# Mutations at the interface between a nanobody and a GT-D fold-like protein

The starting design was a 119-residue nanobody (VHH) that rested all three of its complementarity-determining regions (CDRs) against a GT-D fold-like domain-containing protein from Bacillaceae. All structures and binding outcomes described here were predicted by computation, and none was measured.

Target sequence: MKQLTTEQVIHAIRTAVENKAPLSLVRIGDGENIVLAQQSVWPLKRIYQETWAKKAKKGKKGIFLPDIHLRNHMVKAVKNADIVGLLPNNDQKINAPSYLKRPLTNKIFAHFKLSPKVTCDATVMRECADNKHFWEIFRGKKILVMYEQAELWAEVLKRKYGVNVTMAIPFTHYNQLQSSMKTIQKSKQTFDVALLACGVNSVPLAYEIVRRTGKVAIDFGKPAKFMVLSH

Starting nanobody: QVQLQESGGGLVQSGGSLRLSCAASRNDVDIEWIGWYRQAPGNQRELVASIRHNGITRYVDSVKGRFTISRDIAENTVYLQMNSLNPEDTAVYYCKGLIFFRGQFNAYWGKGTQVTVSS

Backbone model:
């Protein structure tokens, strides 16, 4: 298992984009851990004690718990990813109890026999978003964005970073995955890279986009929300 | 440090078969993607087949059904089986690998192997 620095992550993405080769980057935080833990390392009764899970039962967080199909979809996505973002043992960046972070990830990965060869910090995109070399990758490239407020995010990316967003898909819930993938696959010539800010759903989306289109798909995460709010 | 080497090219009659190999010079590298390209004289180099680390293959239409890309994980080698060859398949064939080595993800090209299909 090799943990990449932020600069090595940027370089890997650049290499894939420049060579028109497939690459998926997925990230495992506390929300992803809760979905992955369902009936694997925690019983559902234990899952529902978590504040995050209570919100997800009500349809917040882009899913309805319980969802074992989504859990299995995420397992497949992690297994097939090129880079997996993991929280460090002493993460201070994510506002969640420590037991929901790396310790839970370790139990989940042991249970499913997941052994990523290449990893990075799960919060890597916070540094990438502030790094001009990251945004330079997309110069002259066509970008798909997926986010709850995809059109607003696209406008921010165009205005502030000069990114050519050619496709923006609003995405709020896992039940949109199949219809969104039909649209994406039909229009695969309209983009080179997908930036995904769909919560836990970015994990299966990255997998499916790369699997079905052979493009680059990046689980971008929370910086998209910060960009839209500060617009 | 990391090199790719093609082999298996040669002269074959129309309708014949060839099997190309692409081997990495090291067994401690992570090959994420291999693409086979070909270049006929006067043309640009074109991708014809690829295989990703998870076994997903892709082909251009002109070779689909005739060419098969496969991987031997134990030998760290990728193969291109070319059947029903015709003179239009004559080209220098190159492999390109996208490889993680020592935390760096880079593209590596082989030197190429000539395939000649006589009519």
């Amino acid at each position: 298992m090799k943990q990449l620095t932020t600069e090595q992550v940027i370089h890997a993405i650049r290499t894939a984009v420049e060579n028109k080769a497939p690459l998926s980057l997925v990230r495992i935080g506390d929300g992803e851990n809760i979905v992955l833990a369902q009936q694997s390392v925690w019983p559902l009764k234990r899952i529902y004690q978590e504040t995050w899970a209570k919100k997800a039962k009500k349809g917040k967080k882009g899913i309805f718990l319980p969802d074992i199909h989504l859990r299995n979809h995420m397992v497949k996505a992690v297994k097939n990813a090129d880079i997996v973002g993991l929280l460090p043992n002493n993460d201070q960046k994510i506002n969640a109890p420590s037991y929901l972070k790396r310790p839970l990830t370790n139990k989940i990965f042991a249970h499913f026999k997941l052994s990523p060869k290449v990893t990075c910090d799960a919060t890597v995109m916070r540094e990438c978003a502030d790094n001009k070399h990251f945004w330079e990758i997309f110069r002259g490239k066509k970008i798909l964005v997926m986010y709850e407020q995809a059109e607003l995010w696209a406008e921010v990316l165009k205005r502030k970073y000069g990114v050519n967003v050619t496709m923006a898909i609003p995405f709020t819930h896992y039940n949109q995955l199949q219809s969104s993938m039909k649209t994406i696959q039909k229009s695969k010539q309209t983009f080179d890279v997908a930036l995904l800010a769909c919560g836990v759903n970015s994990v299966p989306l990255a997998y499916e986009i790369v699997r079905r289109t052979g493009k680059v798909a990046i689980d971008f995460g929370k910086p998209a929300k910060f960009m839209v709010l500060s617009h | 440090q990391v090199q790719l080497q093609e082999s298996g090219g040669g002269l074959v009659q129309s309708g014949g078969s060839l099997r190309l190999s692409c081997a990495a010079s090291r067994n401690d590298v992570d090959i994420e993607w291999i693409g086979w390209y070909r270049q006929a004289p006067g043309n640009q180099r074109e991708l014809v087949a690829s295989i990703r680390h998870n076994g997903i293959t892709r082909y251009v239409d002109s070779v689909k059904g005739r060419f098969t890309i496969s991987r031997d994980i134990a030998e760290n080698t990728v193969y291109l089986q070319m059947n029903s060859l015709n003179p239009e398949d004559t080209a220098v064939y190159y492999c390109k690998g996208l490889i993680f080595f020592r935390g760096q993800f880079n593209a590596y090209w082989g030197k190429g192997t000539q395939v000649t299909v006589s009519s």

Residues are numbered sequentially along each chain, not by an antibody scheme. In CDR1, Asp30 paired with target Lys117, and Trp33 lay against target Ala21 and Pro22. CDR2 gathered around target Asn80 and Asp82 and reached the helix bearing Arg211. CDR3 followed the target helix from His11 to Asn19 and covered a neighboring hydrophobic patch formed by Leu4, Ile83 and Val118.

## Ala107 to Val

Ala107 in CDR3, which only grazed target Thr15 and Asn19, was mutated to valine. The modelled interface improved, and this design became the current lead. Valine packed against both residues, suggesting that its branched side chain filled space that alanine had left beside the helix.

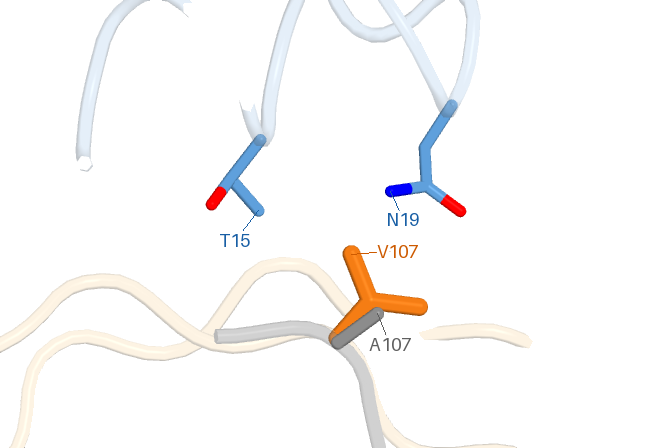
Ala107 to Val, with the old side chain in gray, the new one in orange, and target Thr15 and Asn19 in blue. Here and below, any dashes link polar atoms that lie close in one sampled model; the text counts only contacts that most of the models share.

## Leu98 to Val

Leu98 in CDR3 rested on target Ala21 and was shortened to valine. Predicted affinity decreased sharply, so leucine was retained. The variant could not be placed reliably on the target, leaving no contacts to interpret, although leucine's longer reach may have helped seat the loop.

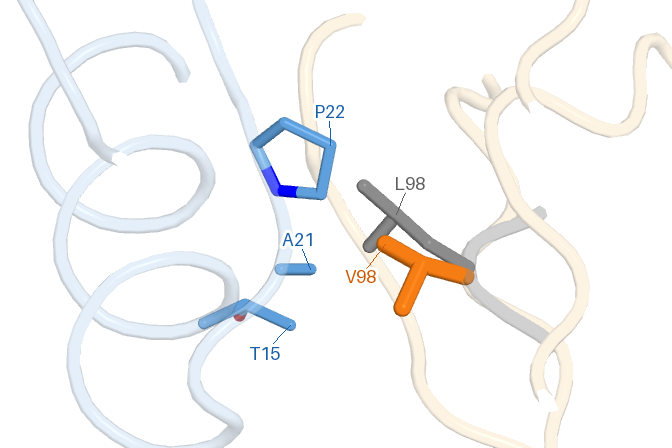
Leu98 to Val, overlaid on the earlier design's pose, with target Thr15, Ala21 and Pro22.

## Glu32 to Phe

Phenylalanine replaced Glu32, a CDR1 residue lying close to the similarly charged target Asp82. The mutation was computed to be favorable and joined Val107 in the current lead. The ring packed against target Asp82 and Val118, probably exchanging electrostatic repulsion for useful surface contact.

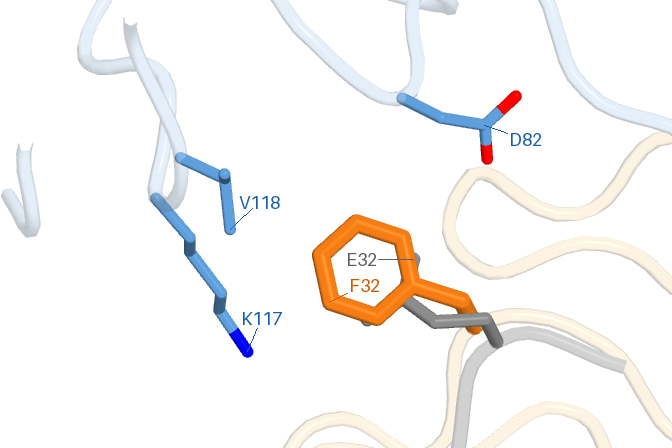
Glu32 to Phe beside target Asp82, Lys117 and Val118.

## Asn54 to Tyr and Gly103 to Val

Asn54 in CDR2, which contacted target Asn80, became tyrosine, while Gly103 in CDR3, whose backbone hydrogen-bonded to target Gln8, became valine. Predicted affinity was essentially unchanged, and neither mutation was kept. Tyr54 lay against target Lys79 and Asn80, whereas Val103 lost the hydrogen bond and merely brushed target Gln3, Leu4 and Gln8. Gains and losses may have cancelled.

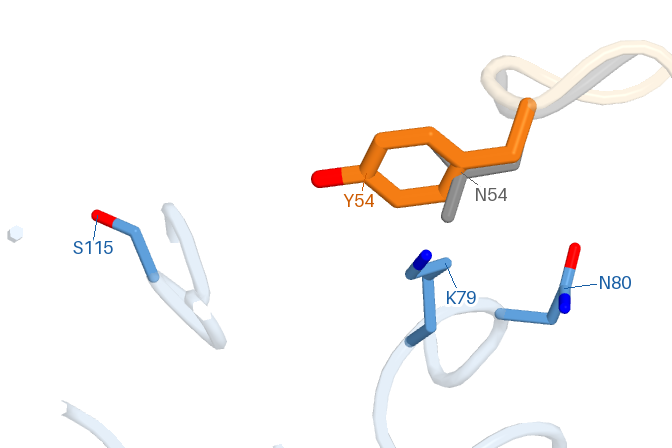
Asn54 to Tyr with target Lys79, Asn80 and Ser115.

## Phe105 to Met and Val107 to Gln

In CDR3, Phe105 covered target Ala12, Ile83 and Val118 and hydrogen-bonded through its backbone to His11 and Thr15, while Val107 met target Thr15 and Asn19. With methionine and glutamine in their respective places, the modelled interface deteriorated severely, and the design was discarded. No dependable binding pose emerged. Losing the aromatic ring, placing a long polar side chain against the helix, or both could have been responsible.

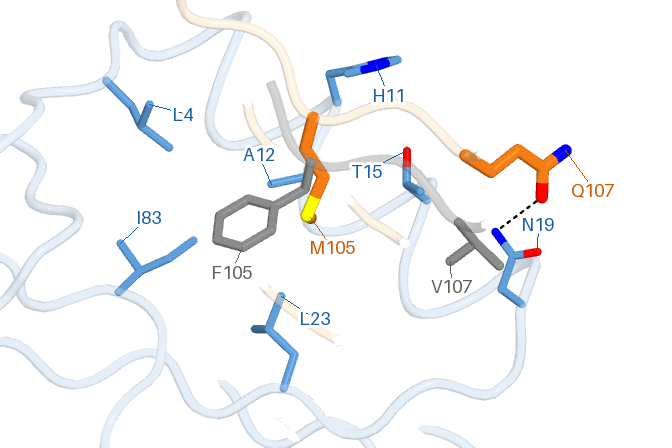
Phe105 to Met and Val107 to Gln among target Leu4, His11, Ala12, Thr15, Asn19, Leu23 and Ile83.

## Ile56 to Pro

Ile56 in CDR2, in contact with target Asn80 and Arg211, was changed to proline. The design was comparable by the score, and the current lead stood. Proline kept only a glancing contact with target Asn80, implying that isoleucine's packing had contributed little.

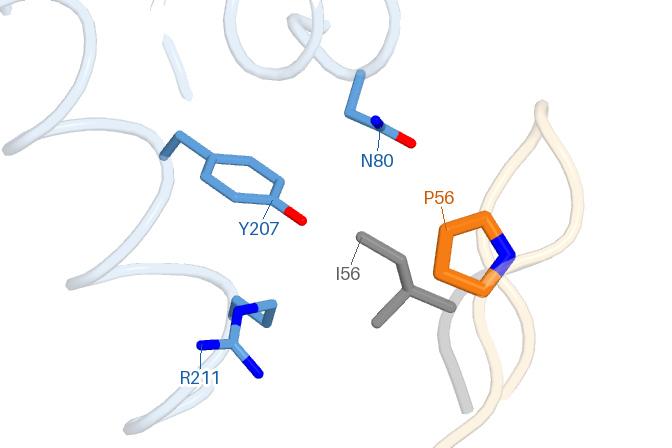
Ile56 to Pro near target Asn80, Tyr207 and Arg211.

## Ile56 to Asp and Gly103 to Leu

This design substituted aspartate for Ile56, which lay against target Asn80 and Arg211, and leucine for Gly103, with its backbone bond to target Gln8. The pair was predicted to boost binding, and both entered the current lead. Asp56 scarcely reached target Arg211, while Leu103 gave up the hydrogen bond but packed against target Lys2 and Leu4. That packing, which valine had not achieved, is a plausible explanation, but a negative charge near the arginine may also have helped, and neither mutation was tested alone.

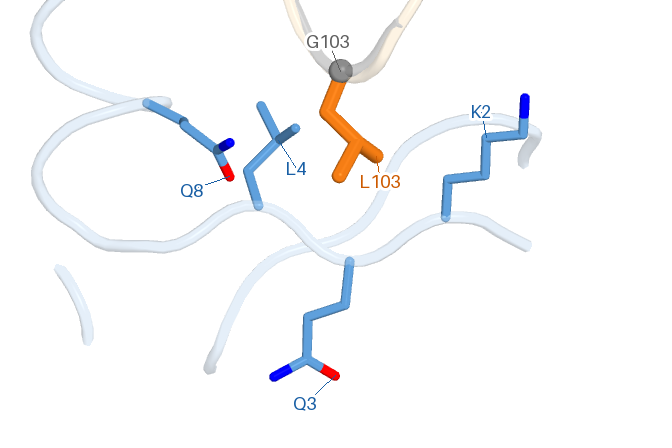
Gly103 to Leu with target Lys2, Gln3, Leu4 and Gln8.

## Phe32 to Tyr

The nanobody's Phe32, resting on target Asp82 and Val118, was converted to tyrosine. The modelled interface neither improved nor deteriorated appreciably, so phenylalanine stayed. Tyrosine kept only the Asp82 contact, suggesting that the earlier gain here owed more to removing glutamate's charge than to reaching target Val118.

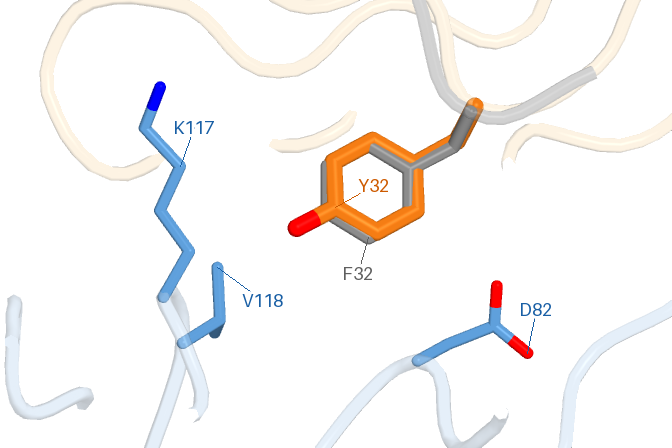
Phe32 to Tyr alongside target Asp82, Lys117 and Val118.

## Asp30 to Ser and Phe105 to Tyr

Serine replaced Asp30, the salt-bridge partner of target Lys117, and tyrosine replaced Phe105 over target Ala12, Ile83 and Val118. The combination was computed to be unfavorable and was dropped. Ser30 lost the salt bridge, whereas Tyr105 preserved phenylalanine's contacts and added a hydrogen bond to the backbone of target Asp82. The missing charge pair may explain the decline, though a cost of burying the hydroxyl could not be excluded.

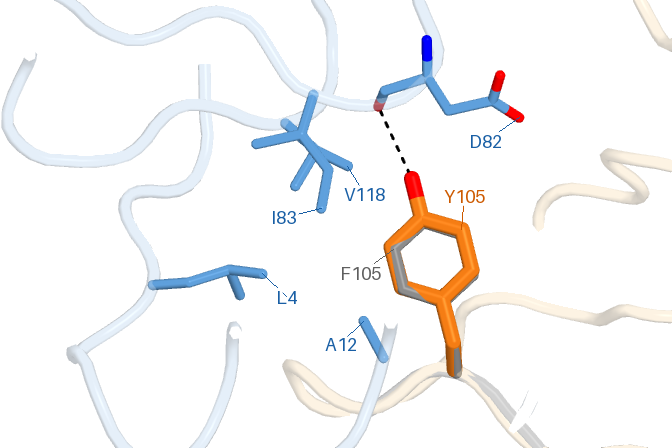
Phe105 to Tyr with target Leu4, Ala12, Asp82, Ile83 and Val118.

## Asp56 to Gln

The nanobody's Asp56, in marginal contact with target Arg211, was mutated to glutamine. Predicted affinity held steady, and aspartate remained. Glutamine packed against the arginine to no evident benefit, so neither closer contact nor negative charge appeared important here.

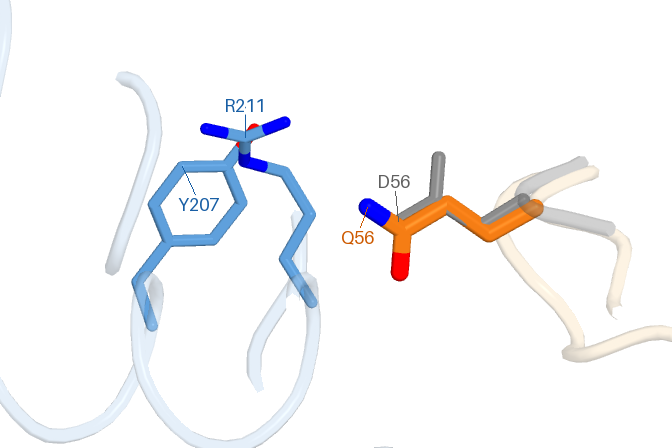
Asp56 to Gln beside target Tyr207 and Arg211.

## Val107 to Ile

Val107, lying against target Thr15 and Asn19, was enlarged to isoleucine. By the score, this design was about level with the current lead, which was retained. Isoleucine packed against target Asn19 alone, and its extra carbon apparently offered no advantage.

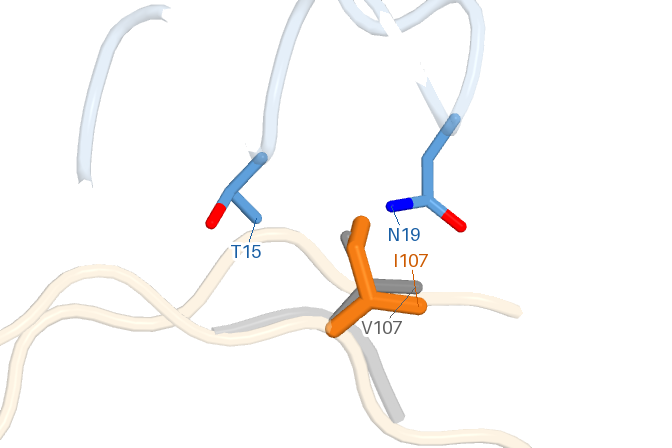
Val107 to Ile next to target Thr15 and Asn19.

## Arg52 to Leu and Asp56 to Trp

Arg52 in CDR2 formed a salt bridge with target Asp82, hydrogen-bonded to the Asn80 backbone and contacted Pro22 and Val210, while the nanobody's Asp56 skimmed target Arg211. Mutating them to leucine and tryptophan, respectively, was predicted to diminish binding greatly, and both mutations were rejected. Leu52 retained only the contact with target Pro22. Trp56 hydrogen-bonded to target Tyr207 and packed against it and Arg211. Since position 56 had tolerated varied residues, the loss of arginine's polar interactions was the likelier cause.

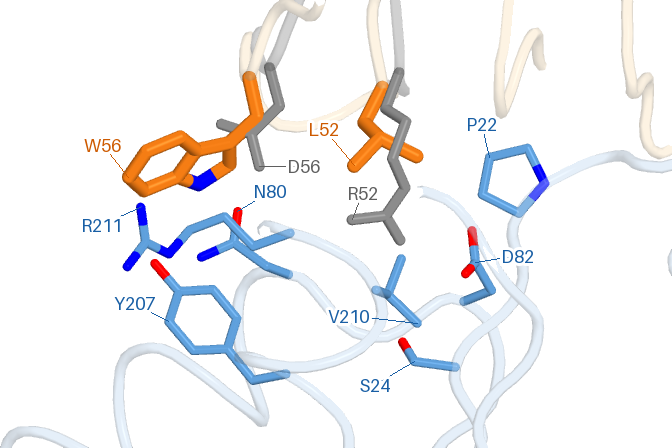
Arg52 to Leu and Asp56 to Trp with target Pro22, Ser24, Asn80, Asp82, Tyr207, Val210 and Arg211.

## Asp56 to Leu and Phe105 to Thr

Asp56, just within reach of target Arg211, became leucine, and Phe105, seated on target Ala12, Ile83 and Val118, became threonine. The design was inferior by the score and was set aside. Leu56 packed against target Arg211. Thr105 maintained the backbone hydrogen bonds and the contact with target Ala12 but fell short of Ile83 and Val118, which probably left the hydrophobic patch poorly covered.

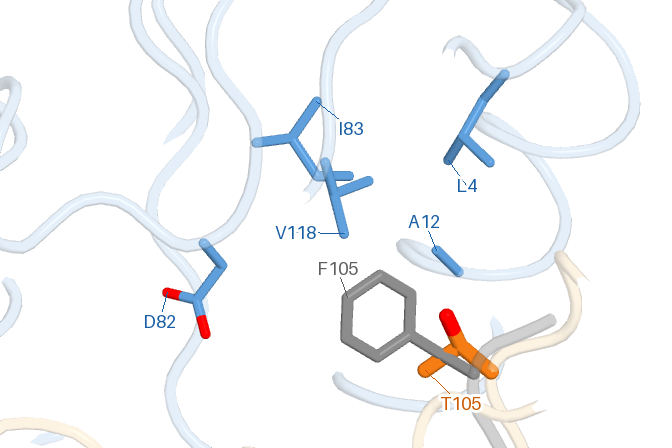
Phe105 to Thr among target Leu4, Ala12, Asp82, Ile83 and Val118.

## Trp33 to Val and Asn106 to Leu

Valine was substituted for Trp33, which spanned target Ala21 and Pro22, and leucine for Asn106, a CDR3 residue hydrogen-bonded to target His11. Predicted affinity decreased steeply, leaving the current lead in place. Val33 reached only target Pro22, Leu106 lost the hydrogen bond, and the nanobody's Arg52 and His53 no longer bonded to the backbone of target Asn80. Tryptophan's bulk may have supported neighboring contacts, but the effects of the two mutations could not be separated.

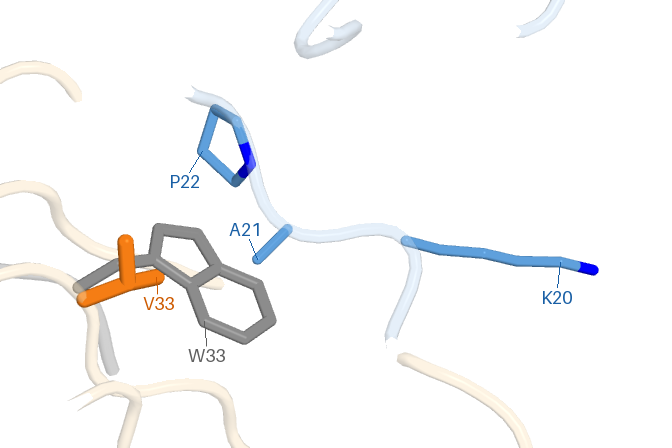
Trp33 to Val beside target Lys20, Ala21 and Pro22.

## Val107 to Thr

Val107, against target Thr15 and Asn19, was exchanged for the similarly shaped threonine. The mutation was computed to be roughly neutral and was not adopted. Threonine both packed against and hydrogen-bonded to target Asn19. The similar results for valine, isoleucine and threonine suggested that a β-branched shape mattered more than strict hydrophobicity.

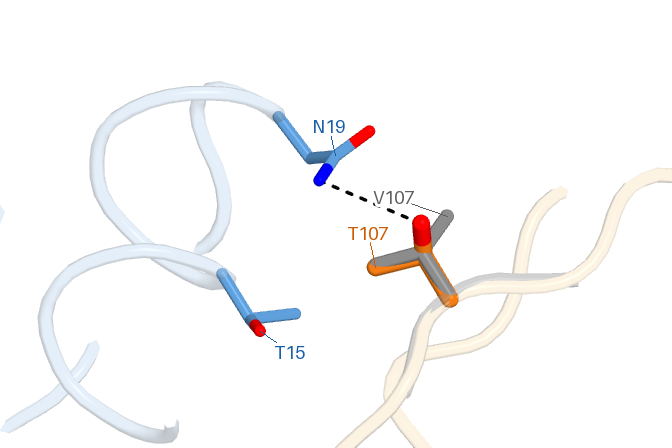
Val107 to Thr with target Thr15 and Asn19.

## The resulting design and the target's preferences

The best design combined Glu32 to Phe, Ile56 to Asp, Gly103 to Leu and Ala107 to Val. It was far superior to the starting nanobody by the score, and its interface was predicted with confidence.

Final nanobody: QVQLQESGGGLVQSGGSLRLSCAASRNDVDIFWIGWYRQAPGNQRELVASIRHNGDTRYVDSVKGRFTISRDIAENTVYLQMNSLNPEDTAVYYCKGLIFFRLQFNVYWGKGTQVTVSS

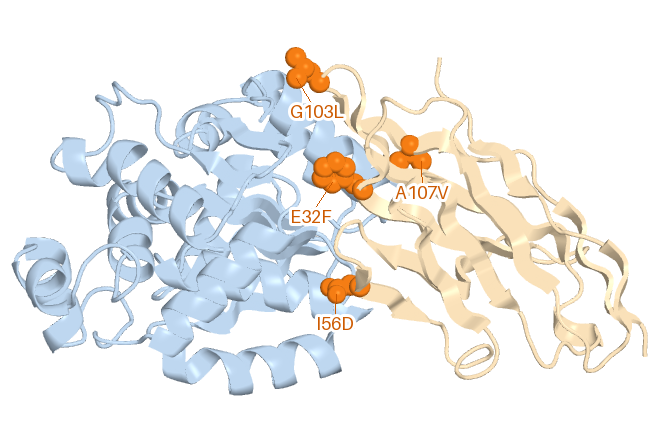
The final complex, with the target in pale blue, the nanobody in pale orange and the side chains that differ from the start as orange spheres.

In CDR3, the predictions favored an aromatic ring at position 105 over target Ala12, Ile83 and Val118, leucine at 98 against target Ala21, and a β-branched residue at 107 beside target Asn19. Leucine at 103 probably helped by joining Phe100 on target Lys2 and Leu4. In CDR1, they favored an uncharged aromatic residue at 32. Paired mutations gave less direct support for keeping the nanobody's Trp33 and Asn106, and its salt bridges from Asp30 to target Lys117 and from Arg52 to target Asp82. Position 56 accepted varied chemistry. The predictions argued against placing an acidic side chain beside target Asp82, breaking either salt bridge, or shrinking the nanobody's side chains at 33, 98 and 105.